The target is an ABM domain-containing protein from Bacillales, possibly a single domain of it: MANTEQIIIVARFTLKPNMKEKFMQLLVPLFDRMSQEATFVNAIVHEDIDNPDDVVFYEIWNCSKETWLAEEATKPYRETPNQQAASIMIGRTMNWLVSTGEWGSNLTAGKRH

The starting binder is a nanobody (VHH): EVQLVESGGGLVKPGGSLRLSCAASGFTSSIDVMAWFRQAPGKEREFVSAIGKSGVTSYVDSVKGRFTISRDNAKNSLYLQMNSLRAEDTAVYYCAALTARLSPFGYFDYWGQGTLVTVSS

Co-folded model of the target and the binder:
Amino acid sequence: MANTEQIIIVARFTLKPNMKEKFMQLLVPLFDRMSQEATFVNAIVHEDIDNPDDVVFYEIWNCSKETWLAEEATKPYRETPNQQAASIMIGRTMNWLVSTGEWGSNLTAGKRH
Amino acid sequence: EVQLVESGGGLVKPGGSLRLSCAASGFTSSIDVMAWFRQAPGKEREFVSAIGKSGVTSYVDSVKGRFTISRDNAKNSLYLQMNSLRAEDTAVYYCAALTARLSPFGYFDYWGQGTLVTVSS
């Protein structure tokens, strides 16, 4: 039986007023470094149409949640962005998901379900 | 809030062994990952090893096969068994804890004060 270890991370950040540009600027070096990891698949950053101070990440990683926490969350390049975010954001929620189906185009190849 | 206190540092000869401990207190149920970092004089702090709640571990390459991380969730304690010590392992060793609620992009949000390990060559 194949043990496919792919997780999806959905994180919602609520920012202090007028901090979105600053938040996006701190993400660039983080995502540039993160995207080089062997288990990284993609990350999409979203604005929330109805909540202009919210930013939402959709990330896909080819590892388990436990492995991500022990191996990816420990990477030193995360230290500075985490320190910088503290003065910018009000709050954050995270969901750890496993995909069970996909319809329409997919993120990697445009294939439909 | 989480507090971390390290112990077990000391002076040891090359090839020797030492066991570090870290006691966690406070809101310890929120801790997803515990880890050891170290900082040698004049160098940046570096990752050594981490362990999650379920026992998944990671190690920096330079300590694989020599160091073993372990965790007692009931006692909220973290351990590092260091064998085959070398002069380059000389450093202040820090205990760190990661909680997903406090760390925006992942990374450790609680740190201990450190315990000194000296490997004399």

Residues are numbered sequentially along each chain, not by an antibody scheme. The site follows the target's helices and connecting loop from Glu66 to Ala85, beside a hydrophobic pocket lined by Phe13, Phe23, Leu27, Leu30 and Phe57 and a strand bearing Arg92. The nanobody meets it mainly through CDR3, its third variable loop, with further contacts from CDR1, CDR2 and the framework. All structures and binding effects here come from computation, not experiment.

## Round 1: F105M

Phe105 in CDR3 sits in the target's hydrophobic pocket. With methionine there, the nanobody is a poorer predicted binder. Met105 still touches target Phe23, Asn82 and Ala85 but misses much of the pocket, and nearby backbone hydrogen bonds disappear. A slender, flexible chain probably cannot fill the space of a ring.

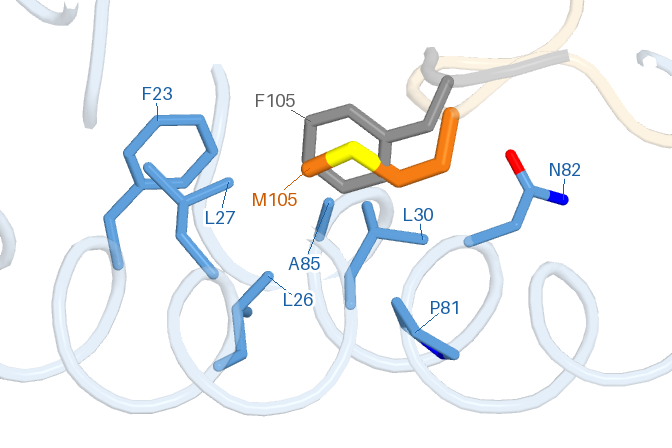
F105M (old side chain gray, new orange) among target residues in blue, including Phe23, Leu27, Leu30 and Asn82. Dashes in these pictures mark polar contacts in a single prediction; the text goes by what most predictions agree on, which may be fewer bonds.

## Round 2: F108N

CDR3's Phe108, which rests on target Thr74, becomes asparagine. Predicted affinity is about the same. Asn108 only grazes target Ala73 and Thr74, while binder Phe37 picks up a contact with that threonine, perhaps compensating. The parent sequence, the best design so far, stays as it is.

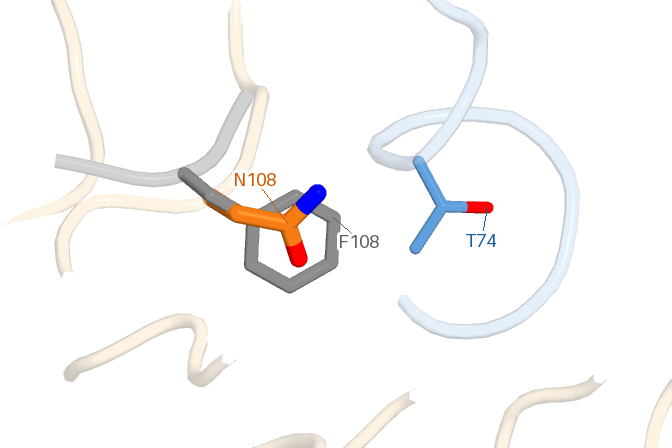
F108N beside target Thr74.

## Round 3: A100L

Ala100 in CDR3 has no lasting contact with the target. Leucine in its place is predicted to improve binding, and A100L joins the parent sequence. Leu100 lies against target Leu69, Met94 and Trp96, and its backbone hydrogen-bonds to Arg92. The longer side chain likely buries a hydrophobic patch beyond alanine's reach.

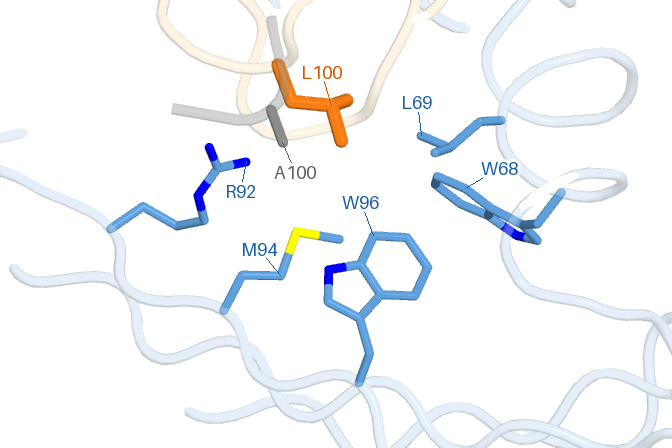
A100L with target Trp68, Leu69, Arg92, Met94 and Trp96.

## Round 4: P104M

Pro104 in CDR3 touches target Phe13, Asn82 and Met89, with a backbone hydrogen bond to Arg92. The methionine variant is comparable by the score and is not kept. Met104 contacts target Ala85, Met89 and Arg92, and its backbone bonds to Asn82 instead, apparently an even trade between nonpolar residues.

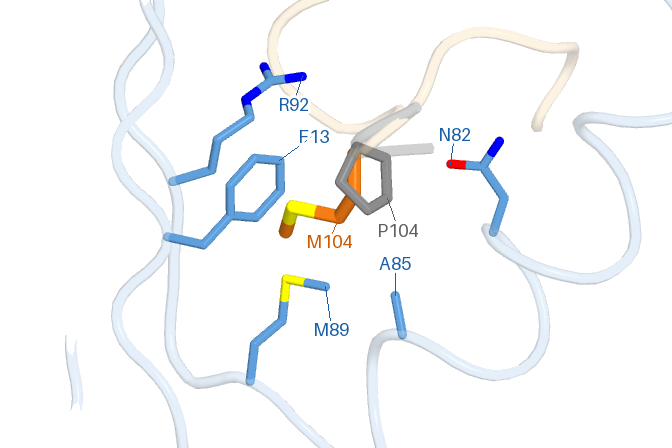
P104M with target Phe13, Asn82, Ala85, Met89 and Arg92.

## Round 5: Y107L

CDR3's Tyr107 lies along target Thr74, Lys75, Pro76, Arg78 and Glu79, and bonds backbone to backbone with Ala73. When it becomes leucine, predicted affinity decreases sharply. No reliable binding pose emerges, so new contacts cannot be read. A branched aliphatic group may be a poor substitute for a broad, flat ring.

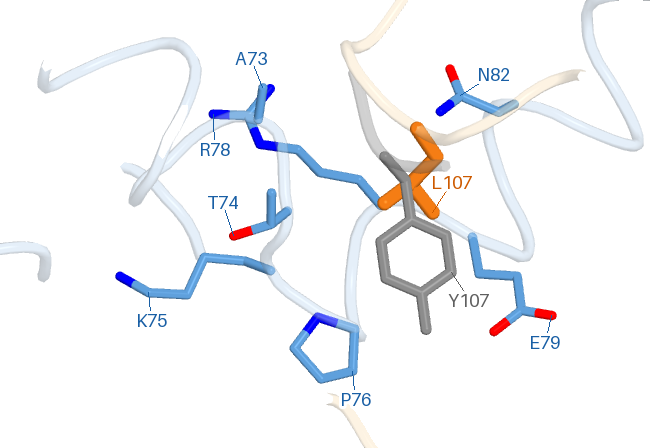
Y107L beside target Ala73 to Pro76, Arg78 and Glu79.

## Round 6: Y107K

The same tyrosine, spanning the target's Thr74 loop and the next helix, now becomes lysine. This variant is far inferior by the score. Its placement is also uncertain. Although lysine could in principle pair with target Glu79, a charge does not seem to replace the ring's packing.

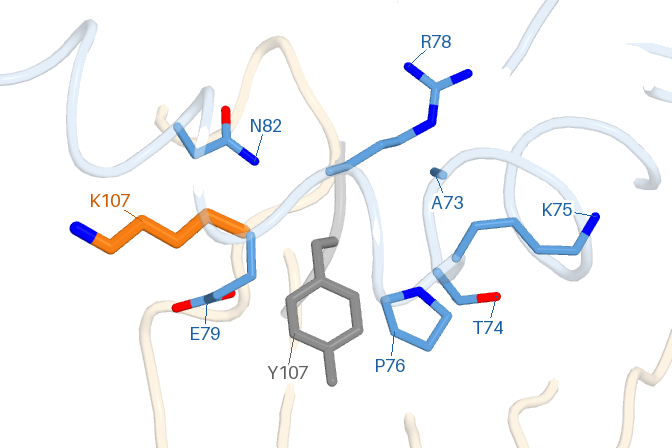
Y107K near target Thr74, Lys75, Arg78 and Glu79.

## Round 7: F105N

Asparagine replaces binder Phe105, the occupant of the hydrophobic pocket. The mutation is predicted to impair binding severely. The complex cannot be modelled with confidence, but a small polar amide would plausibly leave a cavity and be costly to bury among nonpolar side chains.

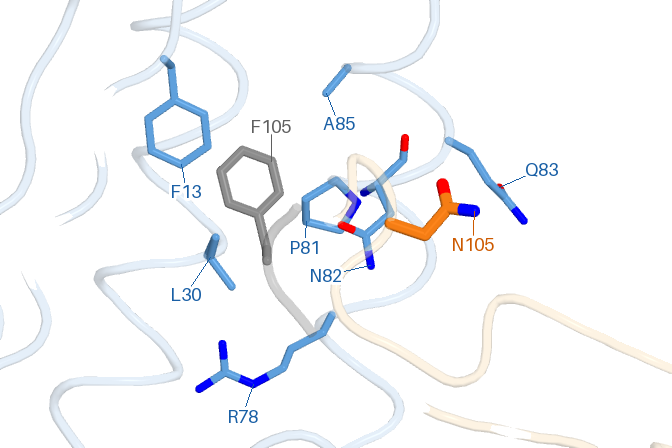
F105N laid onto the parent's pose, with target residues including Phe13, Leu30, Pro81 and Asn82.

## Round 8: D109N

Asp109 in CDR3, which makes no persistent target contact, becomes its neutral counterpart asparagine. Predicted affinity increases, and D109N is carried forward alongside A100L. Asn109 does not engage the target either. Elsewhere, the backbone of binder Arg101 gains a hydrogen bond to target Arg92, binder Ser103 bonds to target Asn82, and binder Pro104 touches target Ala85. Removing the charge may let the loop settle differently, though the evidence is indirect.

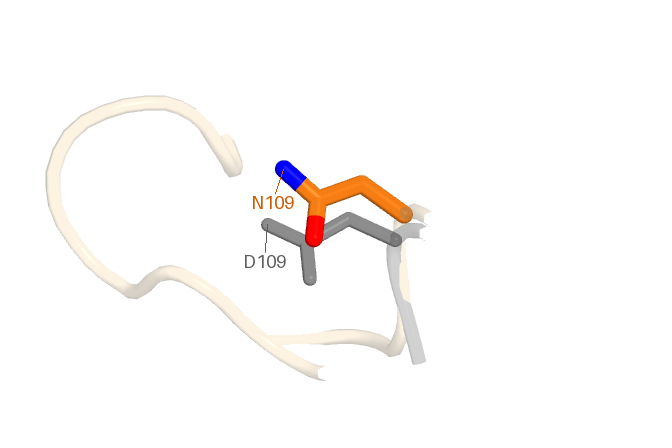
D109N, with no target residue near enough to be drawn.

## Round 9: V33S

Val33 in CDR1 leans on target Leu69. Serine leaves predicted binding essentially unchanged, so valine stays. Ser33 keeps the contact and adds a hydrogen bond to that leucine's backbone, which may offset the loss of nonpolar surface.

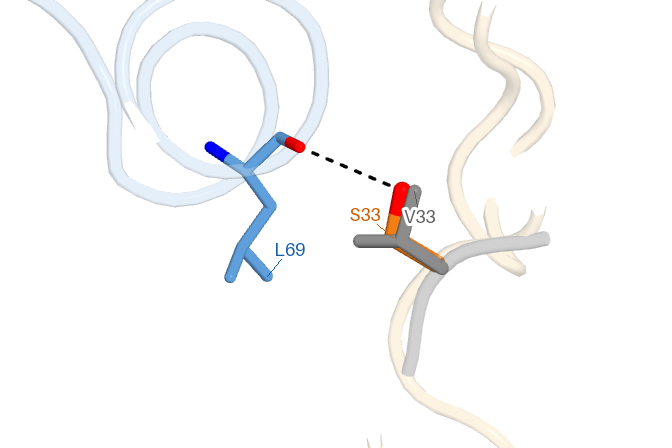
V33S beside target Leu69.

## Round 10: S54N

CDR2's Ser54, which just brushes target Glu66, becomes asparagine. By the score the variant is about level with the parent sequence, which is retained. Asn54 packs against the glutamate and hydrogen-bonds to it. Such a bond may gain little because both partners could otherwise bond to water.

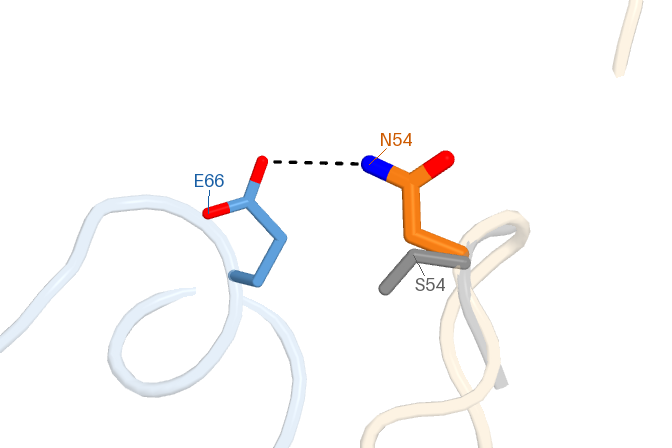
S54N beside target Glu66.

## Round 11: Y107L

Leucine replaces binder Tyr107 again, now with D109N present and the tyrosine touching target Asn82 as well as the stretch from Thr74 to Glu79. The result is a much poorer predicted binder. Once more there is no dependable pose, suggesting that the need for the ring persists in this parent sequence.

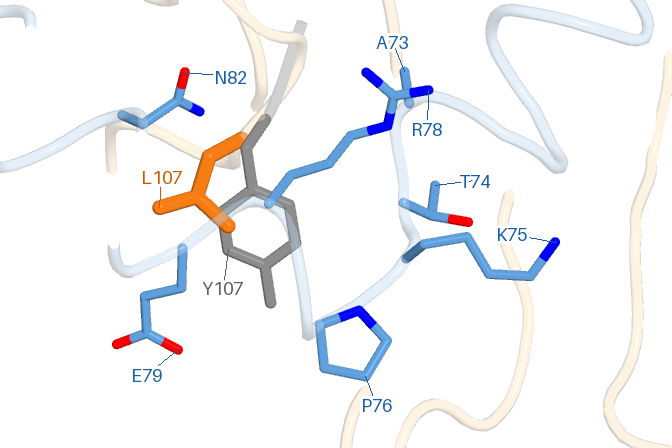
Y107L with target residues including Thr74, Pro76, Arg78 and Asn82.

## Round 12: V33Y

Binder Val33, in contact with target Leu69, becomes tyrosine. Predicted affinity decreases greatly. Tyr33 hydrogen-bonds to target Lys65 and Trp96, yet the salt bridge from binder Arg45 to target Glu79 is lost, as is the hydrogen bond from binder Ser58 to the backbone of target Ala70. Making room for the ring probably costs more across the interface than its own bonds return.

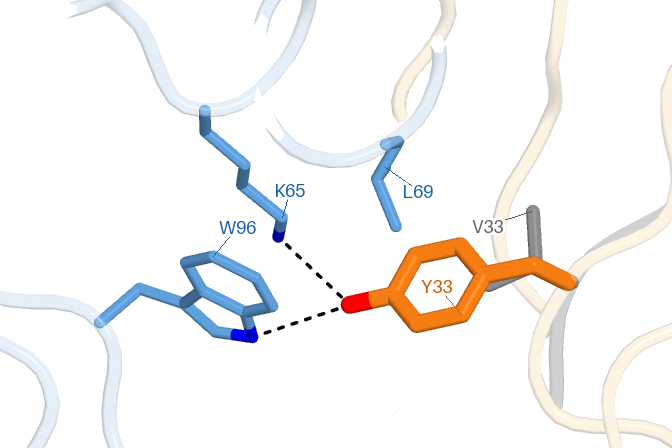
V33Y with target Lys65, Leu69 and Trp96, the old binder laid onto the new pose.

## Round 13: Y107A

Alanine takes the place of binder Tyr107, whose contacts run from target Thr74 to Asn82. This is predicted to impair binding heavily. Ala107 bonds to the backbone of target Ala73 and still meets Arg78, Glu79 and Asn82, but no longer Thr74, Lys75 or Pro76. That missing surface is likely much of what the ring supplies.

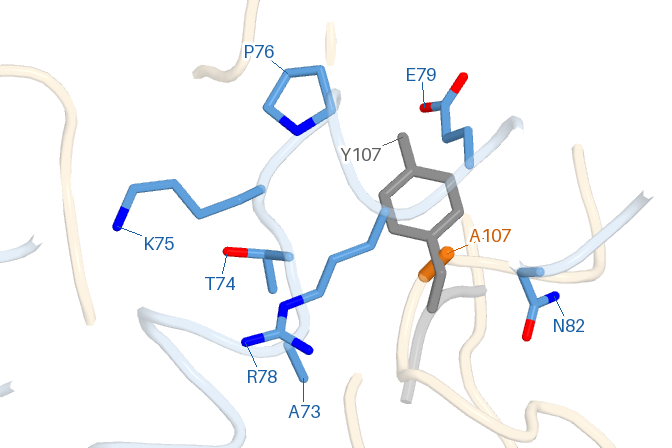
Y107A with target Ala73 to Pro76, Arg78, Glu79 and Asn82.

## Round 14: A50T

Ala50 in CDR2 makes only glancing contact with target Ala70 and Thr74. The threonine variant is inferior by the score. Thr50 packs against both and hydrogen-bonds to the Ala70 backbone, while binder Ser58 loses its bond to that same backbone. One bond thus seems merely to displace another, perhaps with added crowding.

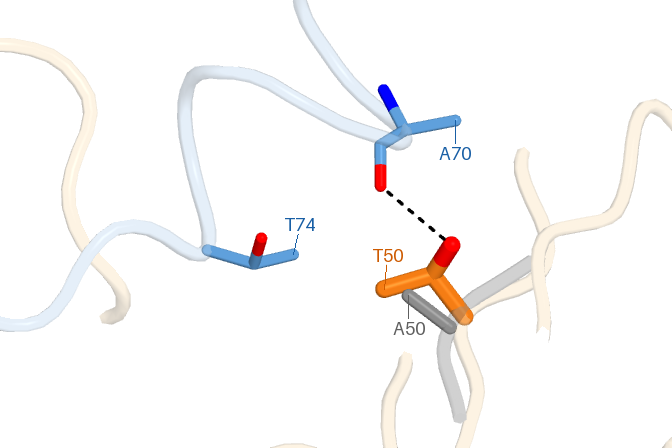
A50T with target Ala70 and Thr74.

## Round 15: S103E

CDR3's Ser103 hydrogen-bonds to target Asn82 and, through its backbone, to Arg92. Glutamate here makes a poorer predicted binder. Both bonds survive, but binder Arg101 loses its bond to target Arg92 and binder Pro104 leaves target Ala85. These contacts had appeared with D109N, so the larger, charged residue may disturb the same loop arrangement.

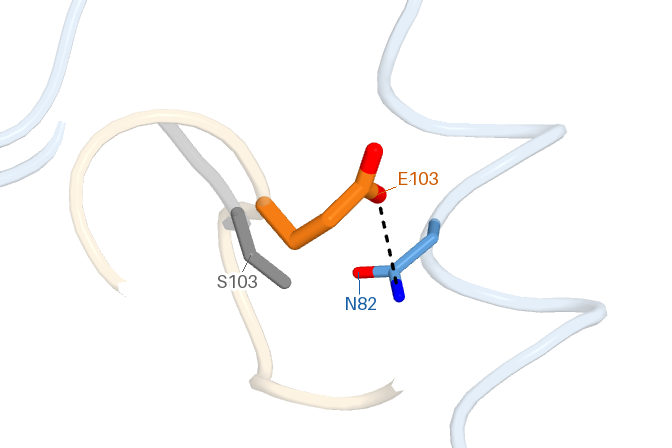
S103E beside target Asn82.

## Round 16: V33W

Tryptophan replaces binder Val33 next to target Leu69. The variant is far inferior by the score. The nanobody shifts, Trp33 meets target Lys65 instead, and binder Arg45 and Ser58 again lose their salt bridge and hydrogen bond. With serine tolerated and tyrosine not, size appears to be the constraint.

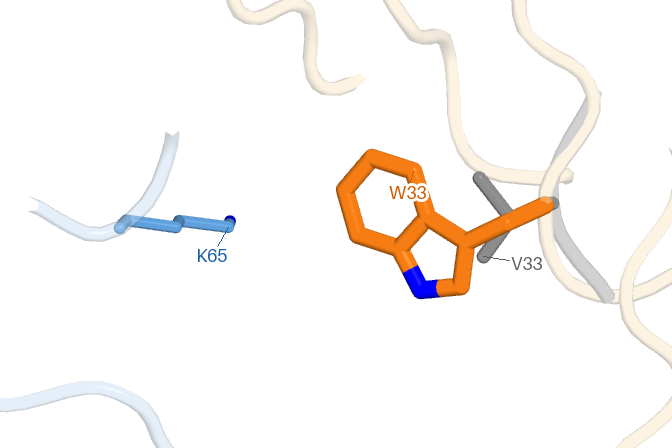
V33W beside target Lys65, the old binder laid onto the new pose.

## Round 17: G106K

Gly106 in CDR3, which skims target Trp68, Ala73 and Asn82, becomes lysine. Predicted affinity decreases steeply. Lys106 finds no stable partner, and binder Leu100, Ser103 and Phe105 lose contacts with target Met94, Asn82 and Leu27, respectively. The loop probably needs glycine's small size or backbone freedom to position these neighbors.

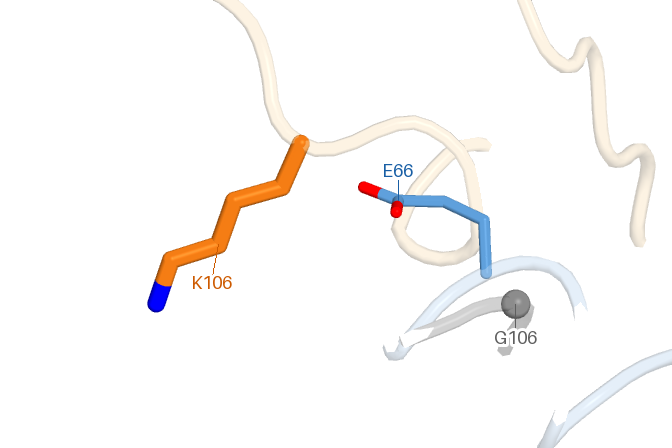
G106K with target Glu66, the old binder laid onto the new pose.

## Round 18: Y107F

Binder Tyr107, lying across target Thr74, Pro76 and their neighbors, becomes phenylalanine. Predicted affinity holds roughly steady, and the parent sequence keeps tyrosine. Phe107 preserves most of the packing and bonds to the backbone of target Ala73. Set beside leucine, lysine and alanine, this suggests that the ring matters and the hydroxyl is dispensable.

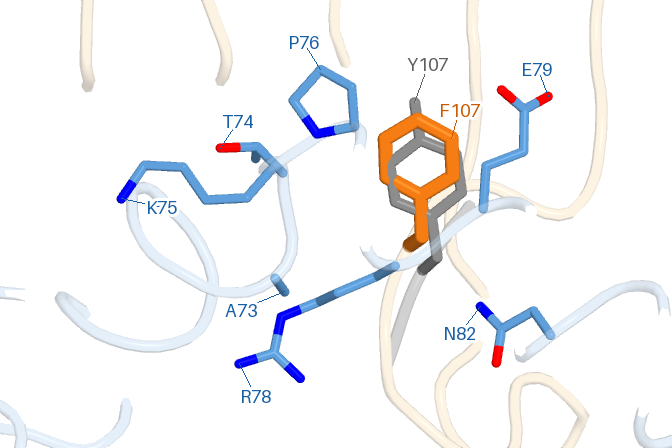
Y107F with target Ala73 to Pro76, Arg78, Glu79 and Asn82.

## The final design

The best design carries A100L and D109N, and is a far better predicted binder than the start, with a confidently modelled interface: EVQLVESGGGLVKPGGSLRLSCAASGFTSSIDVMAWFRQAPGKEREFVSAIGKSGVTSYVDSVKGRFTISRDNAKNSLYLQMNSLRAEDTAVYYCAALTLRLSPFGYFNYWGQGTLVTVSS

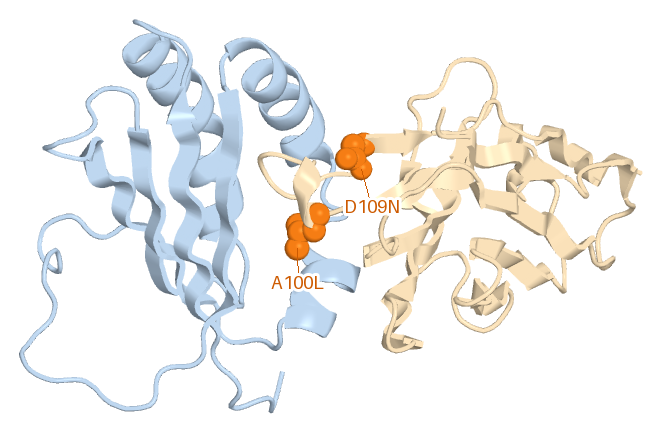
The final complex, target pale blue and binder pale orange, with the side chains changed by A100L and D109N as orange spheres.

The predictions favor an interface carried by CDR3: phenylalanine at binder position 105 for the hydrophobic pocket, tyrosine or phenylalanine at 107, and leucine at 100 to cover target Leu69, Met94 and Trp96. Around these, they favor the binder's Gly106, Ser103 and neutral Asn109, which appear to support the loop's fit. Binder positions 54, 104 and 108 each tolerate the one substitution tried.

Outside CDR3, the predictions favor a small residue at binder position 33 and alanine at 50, preserving the links from binder Arg45 and Ser58 to target Glu79 and Ala70. They argue against removing the ring at 105 or 107, putting long charged side chains at 103 or 106, and adding bulk that gains a local hydrogen bond at the expense of existing contacts.